The target is the UPF0231 protein encoded in the hemN 3' region of Mannheimia haemolytica. Its site spans several strands and neighboring loops, mixing aromatic and acidic side chains.

Target sequence: MEYQFTHSIHGVVAKCSMDHEAFARWLNAEITENPSQLAPIFAEIEKCRAAFPNHYECVFEGREYSLYFDYDEVMAKANNLDAAFDDEEMEEGFQFYNEESIAFCGLDDFEKFLKAYQHFVQTYH

Starting nanobody: EVQLLESGGGLVQPGGSLRLSCAASGFVFSLKAMSWVRQAPGKGPEWVSGINGDGSSTYYARSVEGRFTISRDNSKNTLYLQMNSLRAEDTAVYYCAKDFNLPSSPRRWYISHRGQGTLVTVSS

Computed backbone of the complex, before any changes:
């Protein structure tokens, strides 16, 4: 996962590589106005590591994007991704999604992403 | 690193059978639901079948139900798809896929990784 942070008149803006755009959208929508929300997320990363090899699941619901944790990876998903389909159409498995609506990365890469954001905010007010 | 290596594809006549295999590594195989996804030339991906981590629950698209059987051997880190009564419309590249499980949405499959695929051609 590749990423960059910039300042704009509306605050810090994150961008991620094409396969990980949903993580940047999640950060811009859910965290930049409320950075205190990062503390419980870091705590969940540590719980996820501590649970291995046992099954681990957690959800951080946002207004537009949510995070989902499994024992070895994180999914960022737009909350309205599944709302575009009829419930009957969604009974039978996989739907095609674009990279702006859903993305996956490992726990270590996700933690590095968040720490890089914190460093940028602390360094470049 | 997650690796998924499919094998067993080939050319087969209508009504024939094939068994696909997928060797998995880089994750705890028994903790993850797995799927088969196929993509016909010029078409979008289509979910085919899924199986939960311990193999106790199996799921099939209507287009393959009764003809295909998904299974897994957790001691060998291997996923299988037995395909019987093959039809021309089953022609596709078949991908082994690692699922991101959501207990609150057990019938929704979010594919976090897939392999390179194995080609199945059903032709006279």
């Amino acid at each position: 996962m590749e990423y960059q942070f910039t300042h704009s008149i509306h605050g810090v803006v994150a961008k991620c590589s094409m396969d990980h755009e949903a993580f940047a959208r999640w950060l811009n929508a859910e965290i930049t106005e409320n950075p205190s929300q990062l503390a419980p997320i870091f705590a969940e990363i540590e719980k996820c590591r501590a649970a291995f090899p046992n099954h681990y699941e957690c959800v951080f619901e946002g207004r537009e994007y949510s995070l989902y944790f499994d024992y070895d990876e994180v999914m960022a998903k737009a909350n309205n991704l599944d709302a575009a389909f009829d419930d009957e159409e969604m009974e039978e498995g996989f739907q095609f999604y674009n990279e702006e609506s859903i993305a996956f990365c490992g726990l270590d890469d996700f933690e590095k992403f968040l720490k890089a954001y914190q460093h940028f905010v602390q360094t470049y007010h | 690193e997650v690796q998924l290596l499919e094998s067993g594809g080939g050319l087969v006549q209508p009504g024939g059978s094939l068994r696909l295999s997928c060797a998995a590594s880089g994750f705890v195989f028994s903790l993850k639901a797995m799927s088969w996804v196929r993509q016909a030339p010029g078409k979008g991906p289509e979910w085919v079948s899924g199986i939960n981590g311990d193999g106790s629950s199996t799921y099939y698209a209507r287009s393959v139900e009764g003809r295909f059987t998904i299974s897994r051997d957790n001691s060998k880190n291997t996923l299988y798809l037995q395909m019987n009564s093959l039809r021309a419309e089953d022609t596709a590249v078949y991908y082994c896929a690692k699922d991101f499980n959501l207990p609150s949405s057990p019938r929704r499959w979010y594919i976090s990784h897939r392999g390179q695929g194995t080609l199945v051609t059903v032709s006279s």

All structures and outcomes here are computed, not measured, and real binding may differ. Numbering is sequential along each chain. Swapped residues belong to the binder, and those they touch to the target. Each mutant is built from, and compared with, the incumbent, the best design so far.

Which is predicted to bind more strongly, the starting design or a mutant with glutamine in place of Leu102 and lysine in place of His113? In CDR3, Leu102 rests on Tyr68 and His113 grazes Glu73.

Result: Neither, by prediction, so the starting design stays. Glutamine still meets Tyr68 and lysine finds no steady partner, suggesting that neither original side chain is essential.

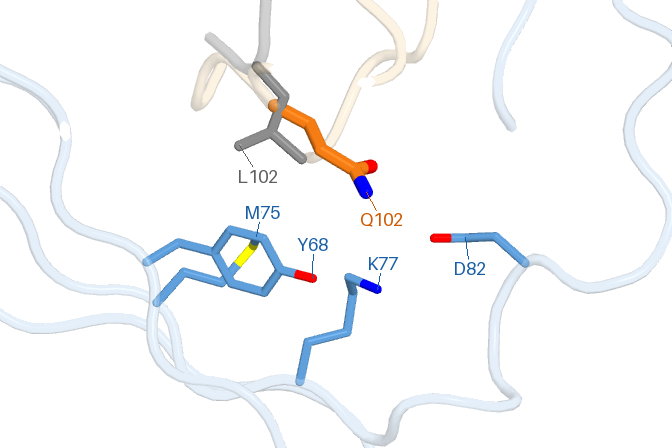
Glutamine (new, orange) in place of Leu102 (old, gray), with target Tyr68 and Met75 (blue). Dashes in these pictures mark polar contacts in a single prediction; a bond that most other predictions lack is treated as absent in the text.

Is leucine in place of Asp99, with isoleucine in place of Leu102, a gain or a loss? Asp99, also in CDR3, has no lasting contact; Leu102 touches Tyr68.

Result: A predicted gain, and the new incumbent. Leu99 reaches Phe94, and the isoleucine adds Met75. Removing a negative charge near an acidic target and adding hydrophobic contact may both help.

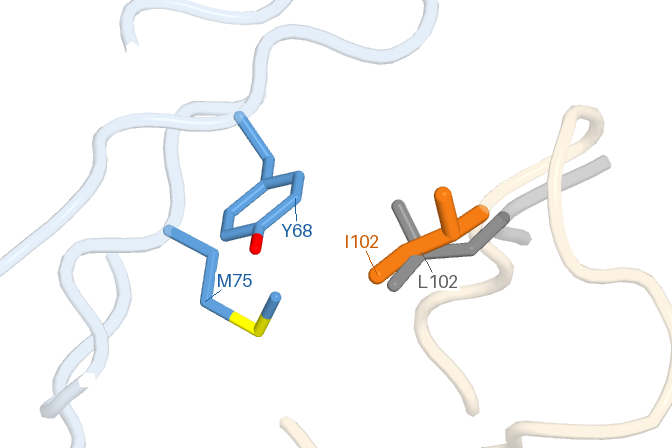
Isoleucine in place of Leu102, with target Tyr68 and Met75.

Is modelled binding better with lysine in place of Leu99 and glutamate in place of Arg107? Leu99 lies against Phe94; CDR3's Arg107 brushes Asp87 and Met90.

Result: No, it is predicted to be about the same, and the incumbent stays. Lys99 forms a salt bridge with Asp87, and Glu107 bonds to it backbone to backbone. Lost packing on target Met75 and Phe85 may offset this.

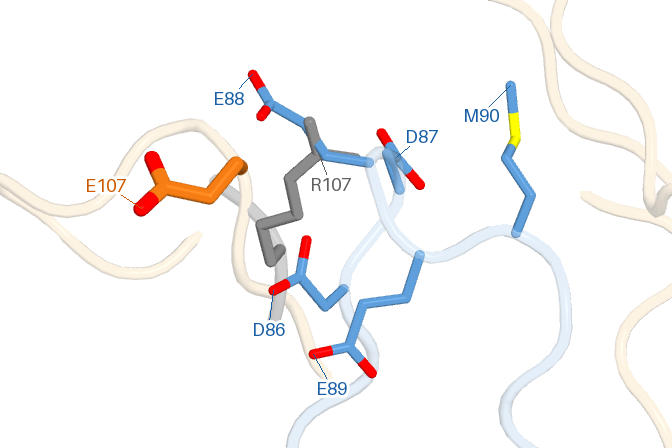
Glutamate in place of Arg107, with target Asp87 and Met90.

Gain, loss or wash: leucine in place of Tyr59, tyrosine in place of Leu99 and lysine in place of Arg108? CDR2's Tyr59 touches Met90, Leu99 touches Phe94, and CDR3's Arg108 pairs with Asp82 and Asp87 while leaning on Phe85.

Result: A predicted wash, so nothing is kept. In a shifted pose, Leu59 retains Met90 and Tyr99 meets Phe85, Met90 and Gly93, but Lys108 touches only Ala83. New packing may balance the lost salt bridges.

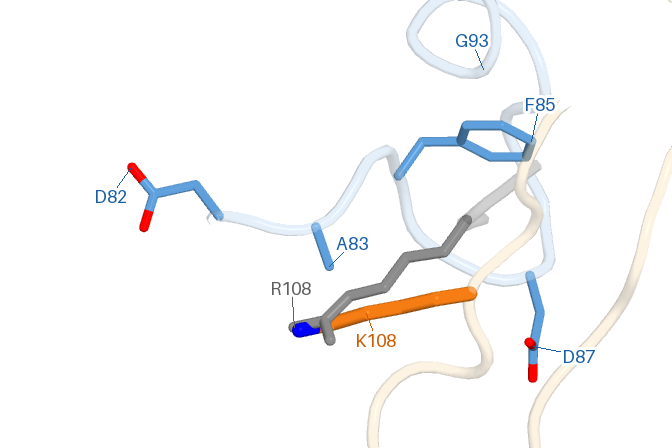
Lysine in place of Arg108, with target Asp82, Ala83 and Asp87.

Is the binder expected to be weaker with serine in place of Gly53, glycine in place of Asn101 and arginine in place of Pro106? Gly53 (CDR2) and Pro106 (CDR3) lack steady partners; Asn101 skims Asp70.

Result: It is predicted to be stronger, in fact, and becomes the incumbent. The binder repositions, Arg106 forms salt bridges with Asp86 and Glu88, and Gly101's backbone hydrogen-bonds to Asp70. Ser53 remains unengaged. Charge pairing with the acidic loop plausibly helps, though no swap is tested alone.

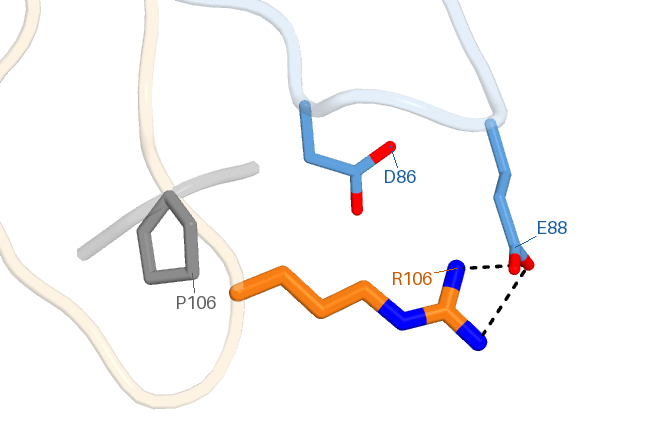
Arginine in place of Pro106, with target Asp86 and Glu88, the old binder overlaid on the new pose.

What happens with histidine in place of Arg106 and threonine in place of Ile111? Arg106 pairs with Asp86 and Glu88; CDR3's Ile111 sits against Phe94.

Result: Predicted binding weakens, and the incumbent stands. His106 loses both acids, and Thr111 only grazes Phe94 and Phe104. Histidine is shorter than arginine and mostly uncharged, while threonine offers less hydrophobic surface than isoleucine, so either could be responsible.

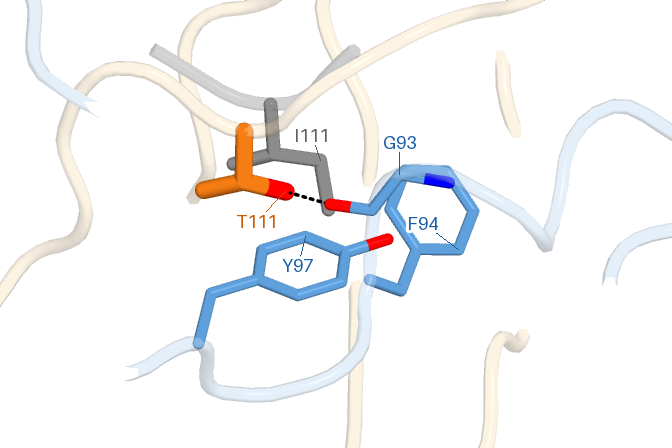
Threonine in place of Ile111, with target Phe94 and Tyr97.

Which is expected to bind more strongly, the incumbent or a mutant with phenylalanine in place of Leu31 and lysine in place of Arg108? CDR1's Leu31 nestles against Phe52, Pro53 and Tyr71; Arg108 pairs with Asp82 and touches Ala84.

Result: They are computed to be equivalent, so the incumbent remains. Phe31 keeps the same neighbors, and Lys108 trades the salt bridge for contact with Ala83. Both positions seem to allow some latitude.

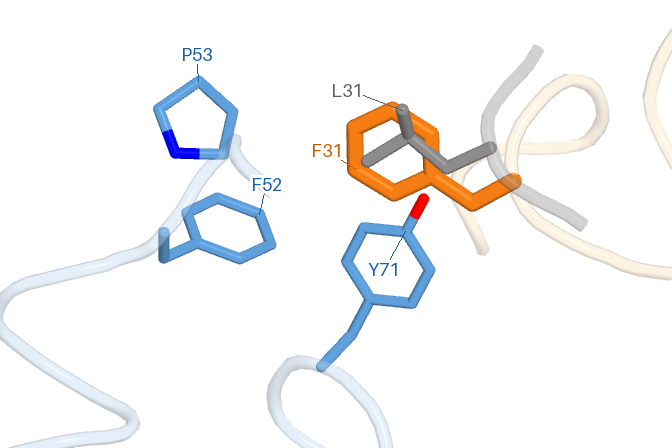
Phenylalanine in place of Leu31, with target Phe52, Pro53 and Tyr71.

Is proline in place of Ile102, with serine in place of Pro103, a gain or a loss? These CDR3 residues touch Tyr68 and Glu57, respectively.

Result: A large predicted loss, and both are dropped. Pro102 still meets Tyr68 and Ser103's backbone bonds to Glu57, but binder Phe100 loses target Val74. Moving the rigid proline may distort the loop.

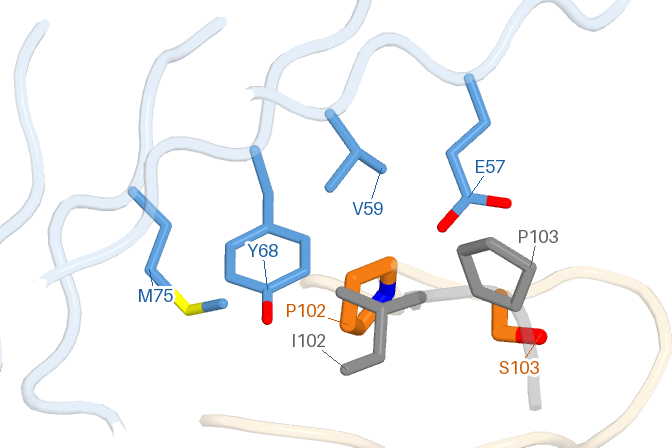
Proline and serine in place of Ile102 and Pro103, with target Glu57 and Tyr68.

Is computed binding better with methionine in place of Pro103, threonine in place of Ser112 and aspartate in place of His113? Within CDR3, Pro103 contacts Glu57, Ser112 contacts Phe104, and His113 brushes Glu73.

Result: No, it is predicted to be worse; the incumbent holds. Thr112 keeps Phe104, but Met103 and Asp113 have no stable partners. Losing proline's stiffness, or adding an acid near target Glu73, could explain it.

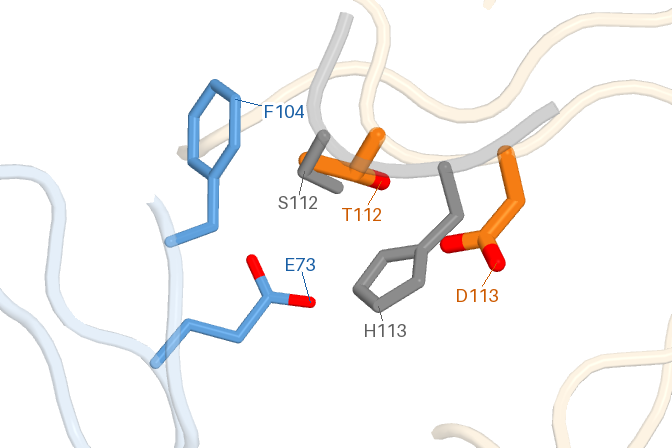
Threonine and aspartate in place of Ser112 and His113, with target Glu73 and Phe104.

Gain, loss or wash: tryptophan in place of Phe100, asparagine in place of Gly101 and arginine in place of Tyr110? CDR3's Phe100 lies across the target's strands, including Tyr68, Met75 and Phe104. Gly101 bonds to Asp70, and Tyr110 covers target Met75, Lys77, Ala83, Ala84, Ile102 and Phe104.

Result: A heavy predicted loss, and the mutant is discarded. No reliable pose emerges, so its contacts cannot be read. A bulkier ring and a charge may fit poorly on this largely hydrophobic patch.

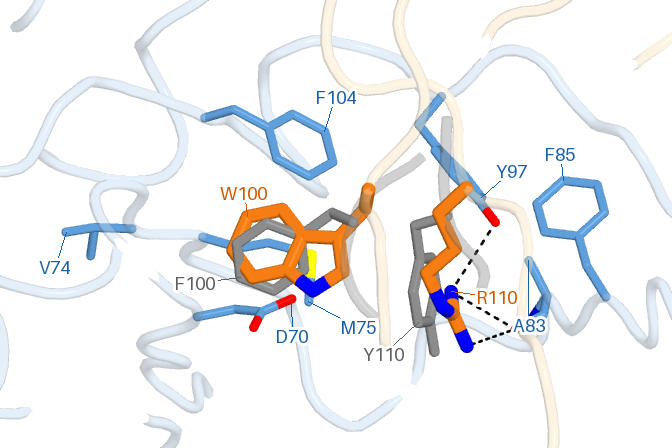
Tryptophan and arginine in place of Phe100 and Tyr110, with target Met75 and Phe104.

Is the binder predicted to be weaker with valine in place of Leu99 and asparagine in place of Arg107? In this incumbent, Leu99 touches Phe85 and Arg107 forms a salt bridge with Glu57.

Result: Yes, it is expected to be weaker, and is set aside. The pose moves, leaving Val99 grazing Glu73 and Asn107 grazing Glu91 and Gly93. Both positions tolerated swaps earlier, so their present partners may matter more.

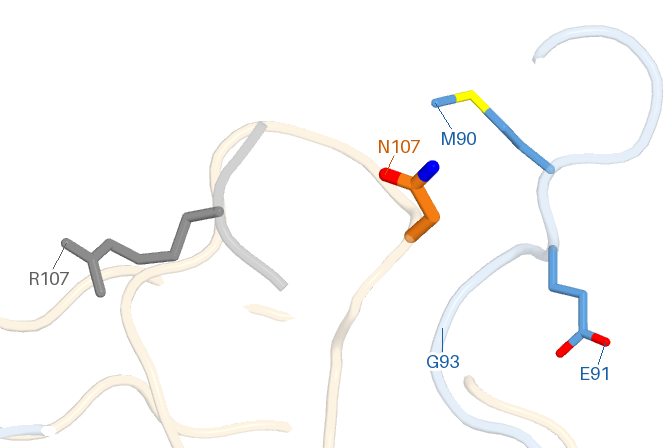
Asparagine in place of Arg107, with target Glu91 and Gly93, the old binder overlaid on the new pose.

What happens with serine in place of Asn52 and proline in place of Ile102? CDR2's Asn52 has no regular partner; the isoleucine rests on Tyr68.

Result: Modelled binding gets weaker, so neither swap is kept. Ser52 stays unengaged and Pro102 retains Tyr68, but the binder shifts and its Leu99 leaves target Phe85. Again, proline here may constrain the backbone unfavorably.

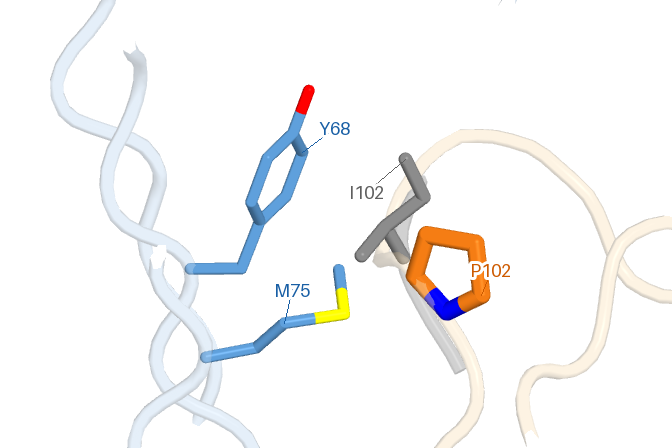
Proline in place of Ile102, with target Tyr68 and Met75.

Which is computed to bind more strongly, the incumbent or a mutant with leucine in place of Ile102 and proline in place of Arg106? The isoleucine touches Tyr68; the arginine pairs with Asp86 and Glu88.

Result: The incumbent, by prediction, and it stays. With these starting residues restored, the pose changes; Leu102 keeps Tyr68, but Pro106 holds neither acid. The missing salt bridges are a likely cause, though leucine may contribute.

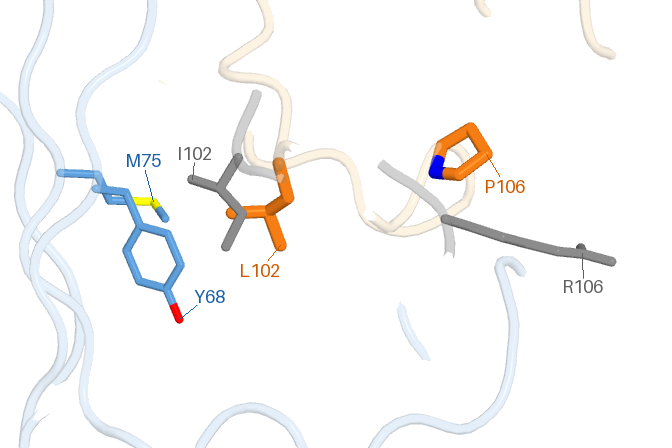
Leucine and proline in place of Ile102 and Arg106, with target Tyr68 and Met75, the old binder overlaid on the new pose.

Is phenylalanine in place of Leu31, with leucine in place of Tyr110, a gain or a loss? Leu31 meets Phe52, Pro53 and Tyr71; Tyr110 covers the patch around Met75 and Phe104.

Result: A large computed loss, leaving the incumbent unchanged. Phe31 keeps its partners, while Leu110 gains target Tyr97 but loses target Lys77, Ile102 and Phe104. Since Phe31 was tolerated before, losing tyrosine's broad ring is the probable cause.

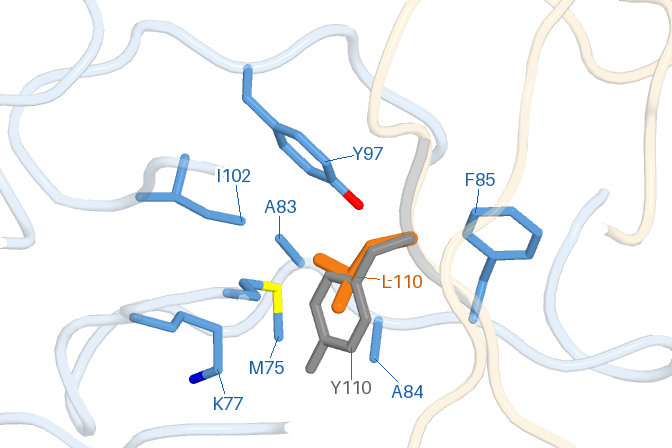
Leucine in place of Tyr110, with target Met75, Lys77 and Tyr97.

Is modelled binding better with asparagine in place of Leu31, isoleucine in place of Tyr110 and arginine in place of Ser112? Leu31 sits by Phe52, Pro53 and Tyr71; Tyr110 and Ser112 share Phe104.

Result: No, it is predicted to be far worse. The binder cannot be placed with confidence, so contacts offer no explanation. Ring loss may again matter, as may polar groups facing aromatic surfaces.

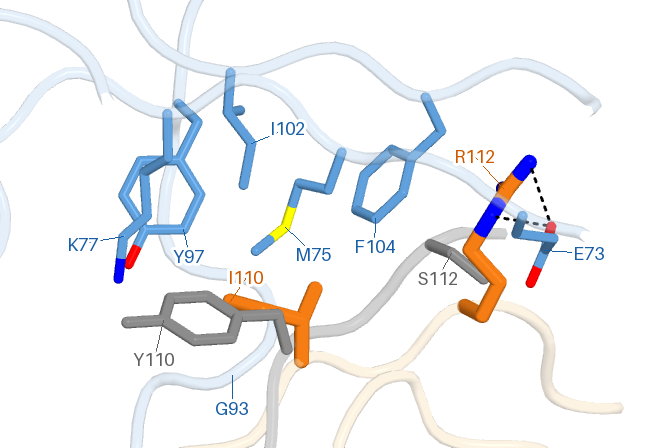
Isoleucine and arginine in place of Tyr110 and Ser112, with target Met75 and Phe104.

The best design overall carries Ser53, Leu99, Gly101, Ile102 and Arg106, and is predicted, with a confident interface, to bind far better than the start.

Final sequence: EVQLLESGGGLVQPGGSLRLSCAASGFVFSLKAMSWVRQAPGKGPEWVSGINSDGSSTYYARSVEGRFTISRDNSKNTLYLQMNSLRAEDTAVYYCAKLFGIPSSRRRWYISHRGQGTLVTVSS

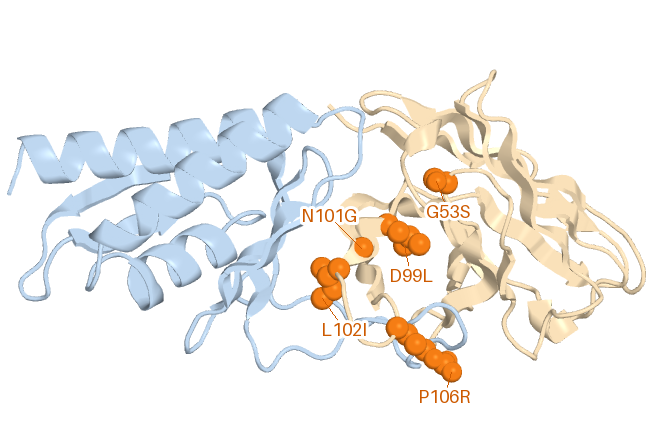
The final complex, target pale blue and binder pale orange, with changed side chains as orange spheres.

What does this target want from a binder? The predictions favor a CDR3 that lays aromatic rings, Phe100 and Tyr110, on the strands around target Met75 and Phe104. They favor positive charges around that core: binder Arg106 facing Asp86 and Glu88, and Arg107 facing Glu57. Binder Lys32 and Lys98 also pair with target Glu73, though neither is varied. Hydrophobic side chains complete the modelled interface, with binder Leu31 on Phe52 and Tyr71, Leu99 on Phe85, Ile102 on Tyr68 and Ile111 on Phe94, while glycine at 101 and proline at 103 appear to suit the loop's shape.

Because the swaps come in groups, these assignments are inferences. The predictions argue most consistently against removing the ring at binder position 110, putting proline at 102, or giving up arginine at 106.